# Side-chain preferences of a minibinder against a Bacillales acetyltransferase

The target is an acetyltransferase from Bacillales, with the sequence: MDIFIEKLQKNDAVNLLQFELENRIFFEEMVPTRGDDYYTPEIFNERLAALLDEQIQGVSQFYLIKDRNQKVLGRINLVDFDEYQKVCHLGYRIGQEHTRKGIASKALALLLESLIDTTIRVIKAKTTTNNIASQKVLEKNGFEKVDTSDEQIEINKQKVNFIFYKWTKNF

The starting binder has the sequence: LKEKVNLEEAIRVVEAAKGDEKALAKVLLQLIQNGQAEVLEAALRRIAETDPEFAQTIKDTTDAVYRGDDAMPGGQ

Modelled complex:
């Protein structure tokens, strides 16, 4: 299956909101909820505008994962670029219907390849002890586990610990 | 489950977190998850009247809170 990562644009608003709504329950099993207000058009469009401003400022890069028909399969992002340490943080999510097809791993590989001509040196990622699939996606793409937090959090009535990963550009 | 708070209480807890980035992020996340985004916006507007630099910090931290799960790999 051919997939592409494409930078978020203003005209993605309707499709992205639909993607997040359709997958809300599925995503909230593994990550904290954004709350009900996020899914209203007013708040969603405000949040989208904030993401686009971050791209303009060079602080973050937000991508949609798409198939050849322009269907949104997921999201993959690099956020909070620290220009002094050359560090940013990875996030991604794949729609429920598109899981277990290697899409997350392919999208991450494409993203990492795109960094050759950038100043980004280090990518940090954070996942949880119960999210085995994301641990494997990170490890397959050369991320190394660097720590596990003693602090537990509760997601969807499950107590989990954070696991921290790091990827380092080798040049 | 966290109790909902009125506007004055929201301002108080947000202002108490000034200078402590982790505490501020936690308070803002709680307001968002409790369906109180409108109360947060009202608190932000009120704080901006007297402390525009802190209001900007609240806005920036709110943006980061909404992104926080975009920085964590989701299921698969």
């Amino acid at each position: 299956m051919d997939i592409f990562i494409e930078k978020l644009q203003k005209n993605d608003a309707v499709n992205l909101l639909q993607f997040e709504l359709e997958n809300r329950i599925f995503f909230e099993e593994m990550v904290p909820t954004r709350g009900d207000d996020y899914y209203t058009p007013e708040i969603f469009n405000e949040r989208l505008a904030a993401l686009l401003d971050e791209q303009i400022q060079g602080v973050s890069q937000f991508y949609l994962i798409k198939d050849r028909n322009q269907k949104v399969l997921g999201r993959i992002n690099l956020v909070d670029f620290d220009e002094y340490q050359k560090v940013c943080h990875l996030g991604y999510r794949i729609g429920q219907e598109h899981t277990r097809k290697g899409i997350a791993s392919k999208a991450l590989a494409l993203l990492l390849e795109s960094l050759i001509d950038t100043t980004i040196r280090v990518i940090k990622a954070k996942t949880t002890t119960n999210n085995i699939a994301s641990q494997k996606v990170l490890e397959k793409n050369g991320f190394e586990k660097v720590d596990t937090s003693d602090e537990q959090i509760e997601i969807n009535k499950q107590k989990v610990n954070f696991i921290f990963y790091k990827w380092t550009k080798n040049f | 489950l966290k109790e909902k708070v009125n506007l004055e209480e929201a301002i108080r807890v947000v202002e108490a977190a000034k200078g402590d980035e982790k505490a501020l992020a936690k308070v803002l996340l709680q307001l968002i998850q409790n369906g109180q985004a409108e109360v947060l916006e009202a608190a932000l507007r009120r704080i901006a009247e007297t402390d525009p630099e802190f209001a900007q910090t609240i806005k920036d931290t709110t943006d980061a809170v909404y992104r926080g799960d975009d920085a964590m790999p989701g299921g698969q």

No experiment underlies the structures or binding outcomes described here; both are computed predictions.

## Helix 4 and its flanking contacts

The first step changes the binder by Q33Y+M72W+G75L, and the predicted outcome for binding is a steep decline. In the starting design, Gln33 hydrogen-bonds to the backbone of target Thr33, Met72 rests against target Val31, Lys126 and Phe162, and Gly75 only grazes the surface. The variant cannot be placed reliably on the target. Crowding by the larger side chains is plausible, but no single mutation can be blamed. The starting design remains the current lead.

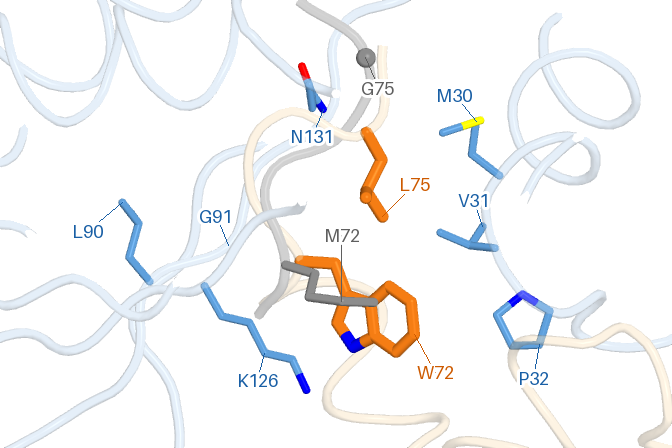
M72W and G75L near target Val31, Lys126 and Asn131, with old side chains in gray, new ones in orange and target residues in blue. These views use one predicted model apiece and draw its polar contacts as dashes; only those that persist from model to model count as bonds in the text.

The Y66D+D70L variant is predicted to associate far less readily than the current lead. On binder helix 4, Tyr66 lies against target Tyr38, Ile43 and Arg47, while Asp70 forms salt bridges with target Arg34 and Arg75. Losing both an aromatic surface and a complementary charge may explain why no dependable complex emerges.

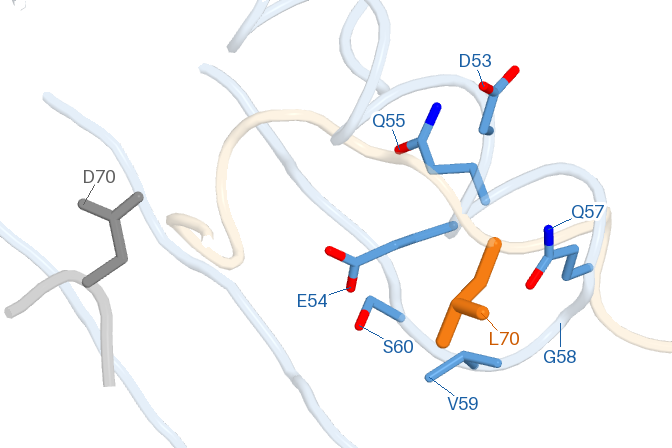
D70L, superimposed on the earlier design's pose, with target Asp53, Glu54 and Val59.

Set against the current lead, A37L+E41K+Y66N is computed to bind much worse. Binder Ala37 only brushes target Asp37, and Glu41 sits near the like charge of target Glu46, where lysine might seem helpful. The binding geometry nevertheless becomes uncertain, perhaps because asparagine cannot replace the packing of the binder's Tyr66 ring.

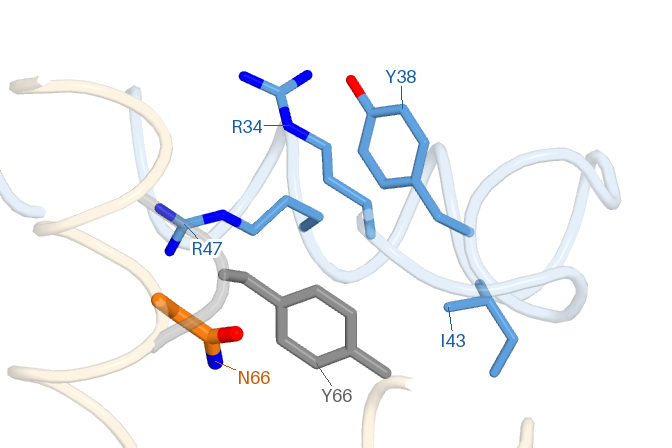
Y66N with target Arg34, Tyr38, Ile43 and Arg47.

In terms of predicted binding, G35I+D70R is a large setback from the current lead. Binder Gly35 lies in a loop at the edge of target Asp37, and isoleucine would restrict its backbone. Arginine at binder position 70 would bring positive charge toward target Arg34 and Arg75. Repulsion is a reasonable inference, although there is no trustworthy model of the new contacts.

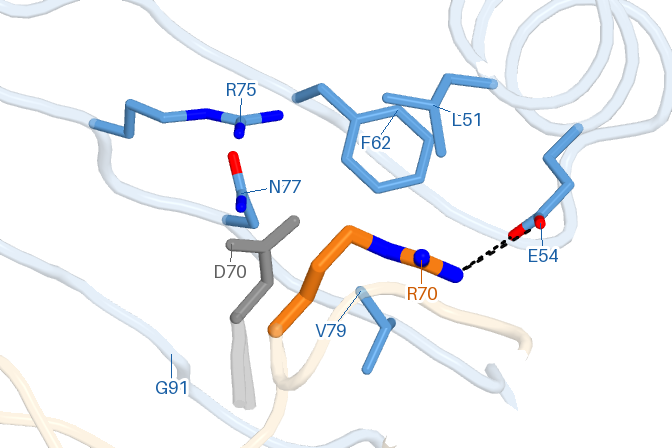
D70R with target Phe62, Arg75 and Asn77.

## Helix 3 and the acidic side chains of helix 4

The next step introduces E38L, and the predicted outcome is an improvement. Binder Glu38 has no persistent partner, whereas Leu38 packs against target Asp37, Glu42 and Ile43 and makes a backbone hydrogen bond to Asp37. Leucine probably helps by covering nonpolar surface while removing a negative charge from an acidic neighborhood. Binder Ile32 and Ala37 also settle against target Arg34 and Ile43, respectively, although hydrogen bonds from binder Gln33 and Tyr66 are lost. This variant becomes the current lead.

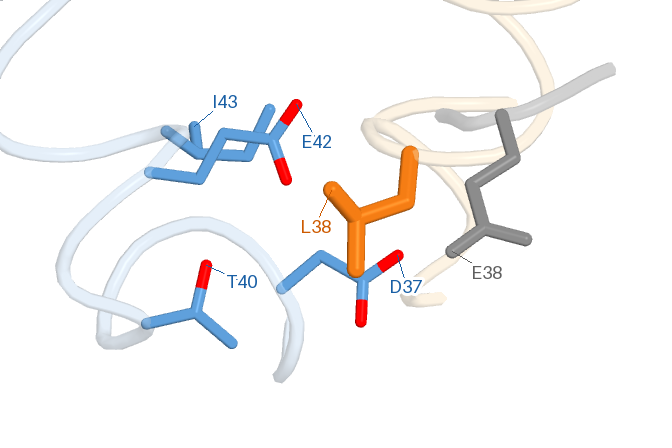
E38L with target Asp37, Thr40, Glu42 and Ile43.

With G35R+D70Q+G75L, the binder is expected to associate much less readily than the current lead, and its position on the target is unresolved. Glutamine is polar but lacks the charge that pairs binder Asp70 with target Arg34 and Arg75. The glycine mutations may also matter, since binder Gly35 skirts the target around Asp36 and binder Gly75 makes a backbone hydrogen bond to target Tyr92.

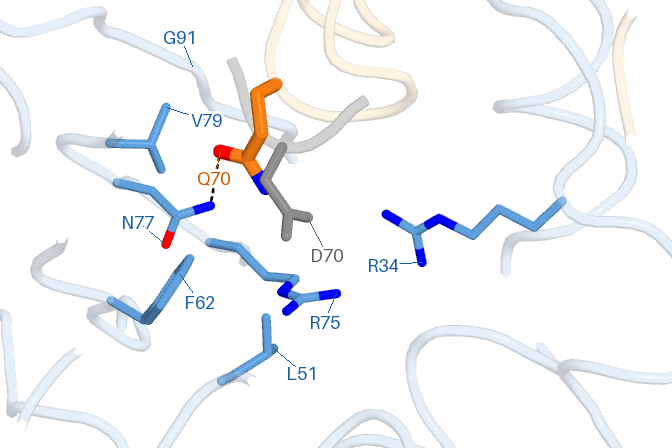
D70Q with target Arg34, Phe62, Arg75 and Asn77.

Compared with the current lead, D63N is computed to bind worse. The salt bridge from binder Asp63 to target Arg47 becomes a hydrogen bond, and contacts elsewhere shift in both directions. Because asparagine is nearly the same size as aspartate, this single mutation suggests that the charge itself is useful. Asp63 stays.

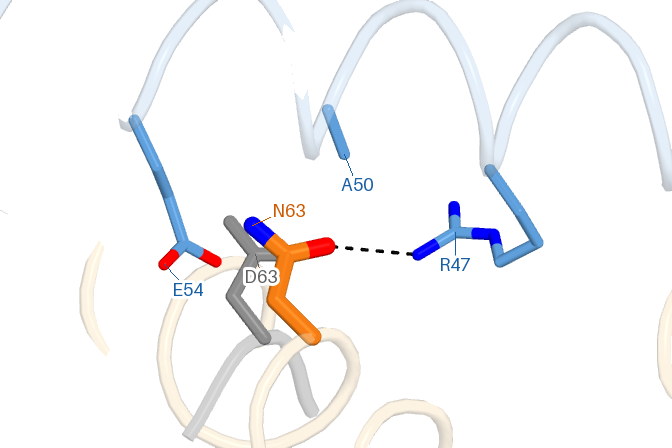
D63N with target Arg47, Ala50 and Glu54.

For predicted binding, Q33R+E41K+D70T is a long way behind the current lead. It replaces binder Gln33 against target Thr33, binder Glu41 beside target Glu46, and the aspartate that engages target Arg34 and Arg75. No convincing arrangement is found. Any relief of repulsion by the new lysine appears to be outweighed, plausibly by the missing salt bridges.

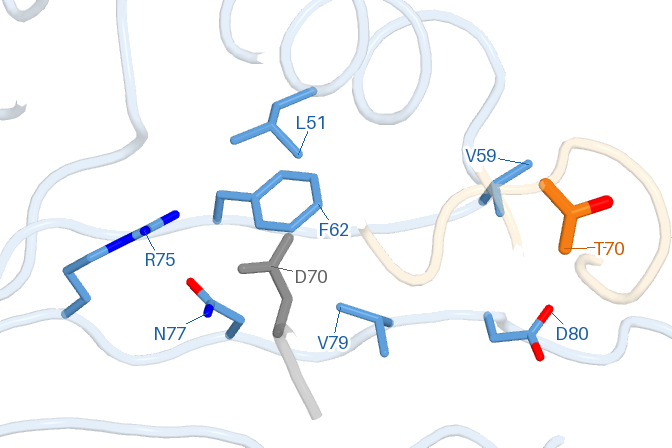
D70T, overlaid on the earlier design's pose, with target Phe62, Arg75 and Asn77.

## Helix 4 and its junction with the C-terminal loop

The binder next receives D69Y+M72F, and the predicted result is a large improvement. Where Asp69 packed only against target Arg34, Tyr69 extends along target Pro32, Thr33 and Arg34 and hydrogen-bonds to the Thr33 backbone. Binder Phe72 keeps the methionine's contact with target Val31 and its backbone hydrogen bond to Tyr92, and also reaches target Phe162. Broader packing by the rings probably accounts for the gain, though their shares cannot be separated. Both mutations join E38L in the current lead.

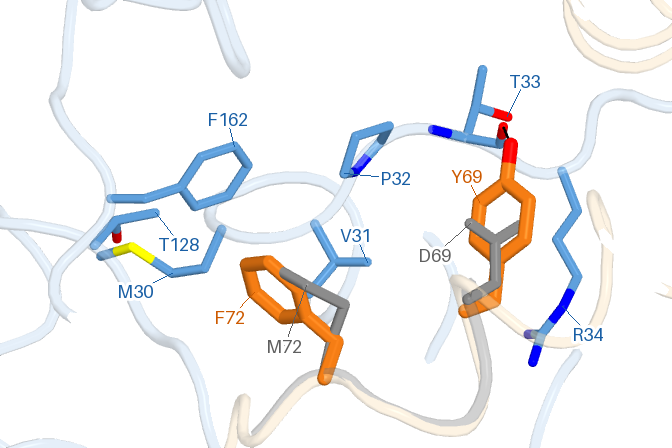
D69Y and M72F with target Val31, Pro32, Thr33, Arg34 and Phe162.

The D63W variant is predicted to associate less readily than the current lead. Tryptophan lies against target Ala50 and Asp53 but gives up the salt bridge to target Arg47. As with asparagine, the new contacts seem not to repay the loss of the ion pair, and the mutation is dropped.

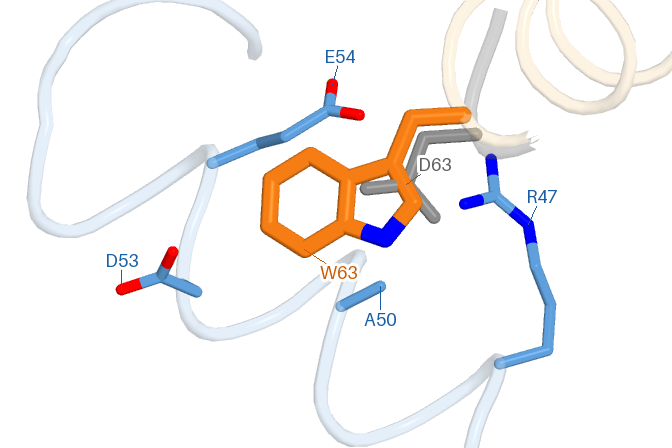
D63W with target Arg47, Ala50 and Asp53.

Relative to the current lead, D63L+R67Q+D70L is computed to bind far worse. Besides the aspartates that face target arginines, it removes binder Arg67, which forms salt bridges with target Glu54 and Asp80 and touches Val79. The variant has no well-defined docking position, consistent with this charge pattern helping to orient helix 4.

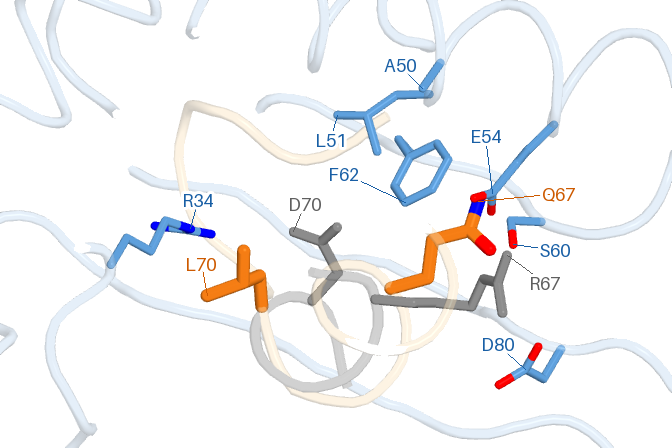
D70L and R67Q, placed on the earlier design's pose, with target Arg34, Glu54, Phe62 and Asp80.

In modelled binding, I32Q+Y66E falls far short of the current lead. Binder Ile32 had rested against target Arg34, and Tyr66 against target Tyr38 and Arg47. Glutamate could in principle pair with Arg47, yet no reliable complex results. These sites may instead need broad packing surfaces, which an arginine's long chain and flat head can accommodate.

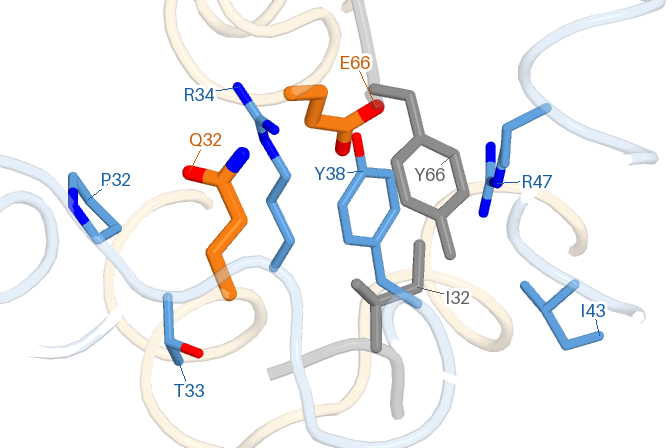
Y66E and I32Q with target Arg34, Tyr38 and Arg47.

Another step applies Q33N+Y66E+F72L, and predicted binding declines sharply. The side chain facing target Thr33 is shortened, and the binder loses the rings that meet target Tyr38 and Arg47 at one site and Val31 and Phe162 at the other. The new contacts cannot be assigned with confidence. Replacement of binder Tyr66 is again a suspect, so the effect of Leu72 alone remains unknown.

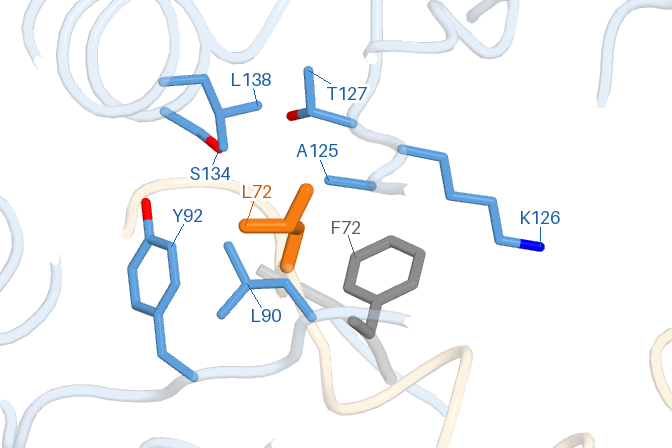
F72L with target Leu90, Tyr92, Lys126 and Leu138.

## The binder's loops and adjoining helices

The L38I+Y69L+P73A variant is expected to associate more readily than the current lead. Binder Ile38 stays against target Asp37 and Ile43, exchanging Glu42 for Thr40, while binder Leu69 retains only the contact with target Arg34. Binder Pro73 had packed against target Tyr92 and Lys126. Ala73 meets target Tyr92 and Leu138, and its backbone hydrogen-bonds to target Lys126, Thr127 and Ser134.

Unlike proline, alanine has a free backbone NH and no constraining ring, which may let the loop fit more closely. Its contribution is not isolated, however, and binder Asp70 meanwhile loses its contacts with target Phe62 and Arg75. All three mutations are carried into the current lead.

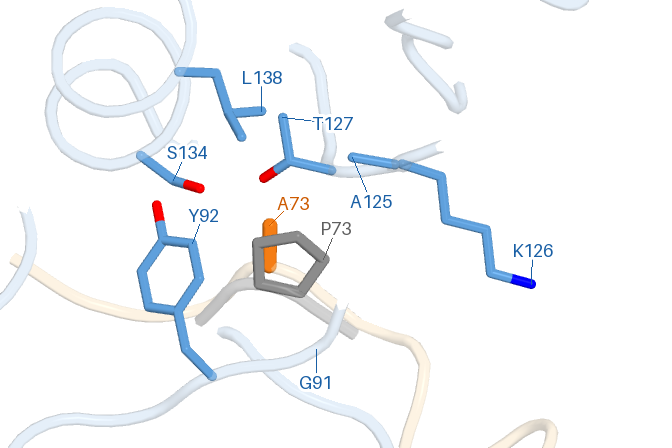
P73A with target Tyr92, Lys126, Thr127, Ser134 and Leu138.

Against the current lead, I32M+E41P+F72N is computed to bind much worse. Binder Phe72 had been nestled among target Val31, Pro32, Thr127, Thr128, Ile155 and Phe162; asparagine keeps only the Val31 contact and the backbone bond to target Tyr92. Binder Met32 merely skims target Arg34, and Pro41 loses touch with target Glu46 and may distort helix 3. Reduced packing offers a likely explanation.

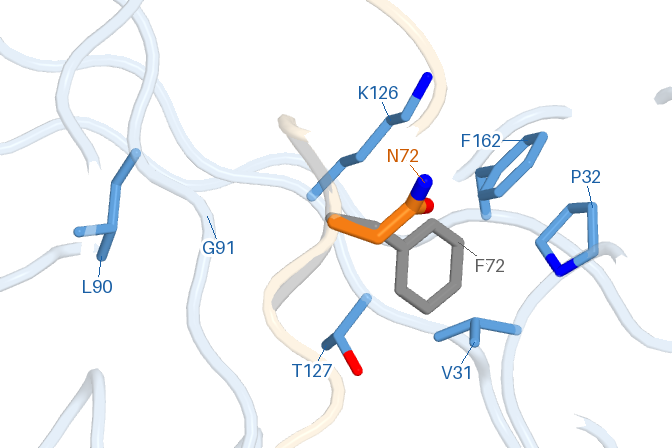
F72N with target Val31, Pro32, Thr127 and Phe162.

In terms of predicted binding, G35Q+A71L+G75I is a major loss relative to the current lead. The original residues make only glancing contacts. Binder Gln35 now hydrogen-bonds to the backbone of target Asp36, Leu71 meets target Val79 and His89, and Ile75 reaches a patch including target Phe26, Phe27 and Met30. Some packing by binder Ile32, Glu41 and Arg67 disappears, but the contacts do not readily explain so large a decline.

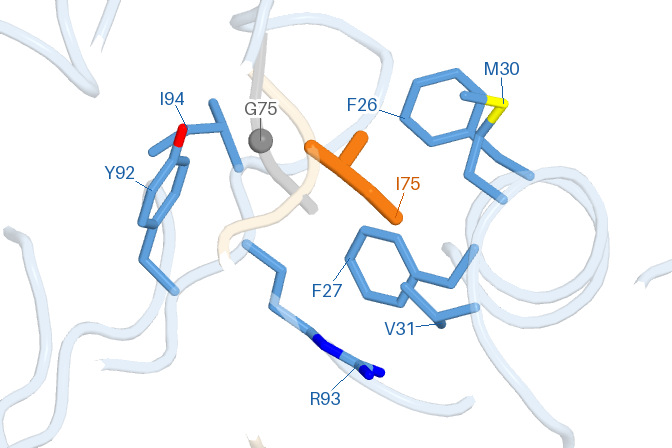
G75I with target Phe26, Phe27, Met30, Val31 and Arg93.

The binder is then changed by G35K+L69W, with a steep predicted decline in binding. Lys35 turns the glycine's slight contact into a salt bridge with target Asp36. Trp69 keeps the leucine's contact with target Arg34 and adds hydrogen bonds to the backbone of target Pro32 and Thr33. Binder Ile32, Gln33 and Arg67 lose packing, while Asp70 regains target Phe62 and Arg75. These mixed changes leave the cause unclear.

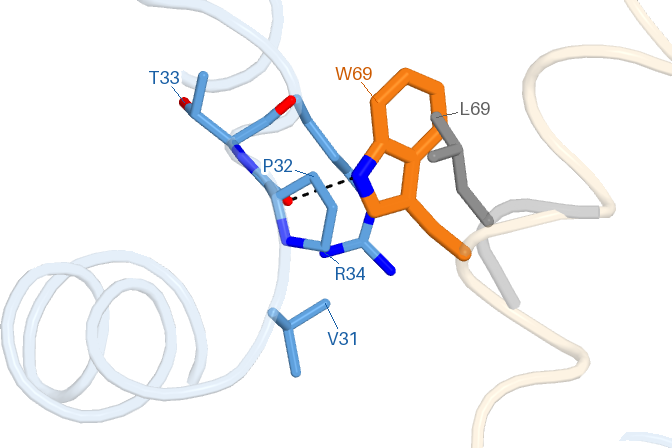
L69W with target Val31, Pro32, Thr33 and Arg34.

The D63P+F72N variant is predicted to associate far less readily than the current lead. It removes the charge paired with target Arg47 and the ring seated among target Val31, Ile155 and Phe162, and it puts proline into binder helix 4. Any of these could contribute to the absence of a credible bound model.

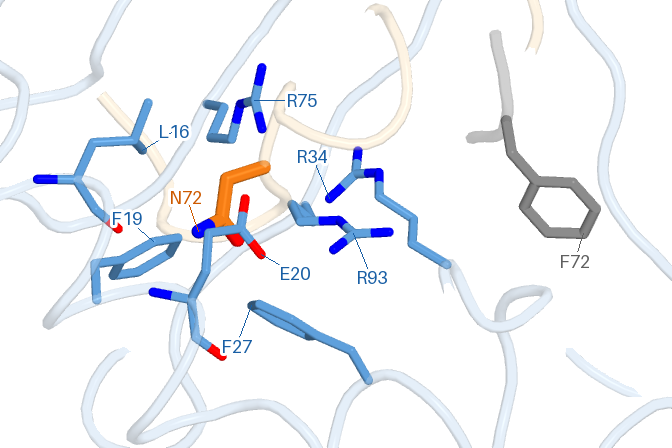
F72N, superimposed on the earlier design's pose, with target Phe27, Arg34, Arg75 and Arg93.

## The interface as a whole

The best design overall differs from the start by E38I+D69L+M72F+P73A. It is predicted to bind far better than the start, and its interface is modelled with confidence.

Its sequence is: LKEKVNLEEAIRVVEAAKGDEKALAKVLLQLIQNGQAIVLEAALRRIAETDPEFAQTIKDTTDAVYRGLDAFAGGQ

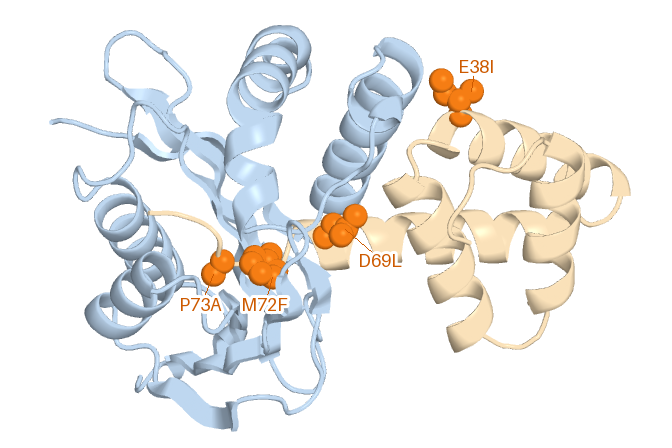
The whole final complex, with the target in pale blue, the binder in pale orange and the side chains that differ from the start as orange spheres.

The predictions favor a binder whose helix 4 complements the target's charges: Asp63 against target Arg47, Arg67 against target Glu54 and Asp80, and Asp70 against target Arg34. They also favor keeping the ring of binder Tyr66 against target Arg47. Of these positions, only Asp63 is tested by single mutations; the case for the others rests on their contacts and on combined changes.

Around this helix, the favored side chains are mostly nonpolar. Binder position 38 suits leucine or isoleucine beside target Ile43, and position 72 suits phenylalanine between target Val31 and Phe162. Alanine at 73 accompanies backbone hydrogen bonding to the target strand at Lys126 and Thr127. Tyrosine and leucine at 69 both appear in improved combinations, each against target Arg34.

The predictions argue against neutralizing or reversing the charges at binder positions 63, 67 and 70, replacing the rings at 66 and 72 with smaller polar groups, or placing proline in the contacting helices. Every combination that enlarges binder Gly35 or Gly75 also fares far worse, even where it adds contacts, so the predictions favor leaving both as glycine.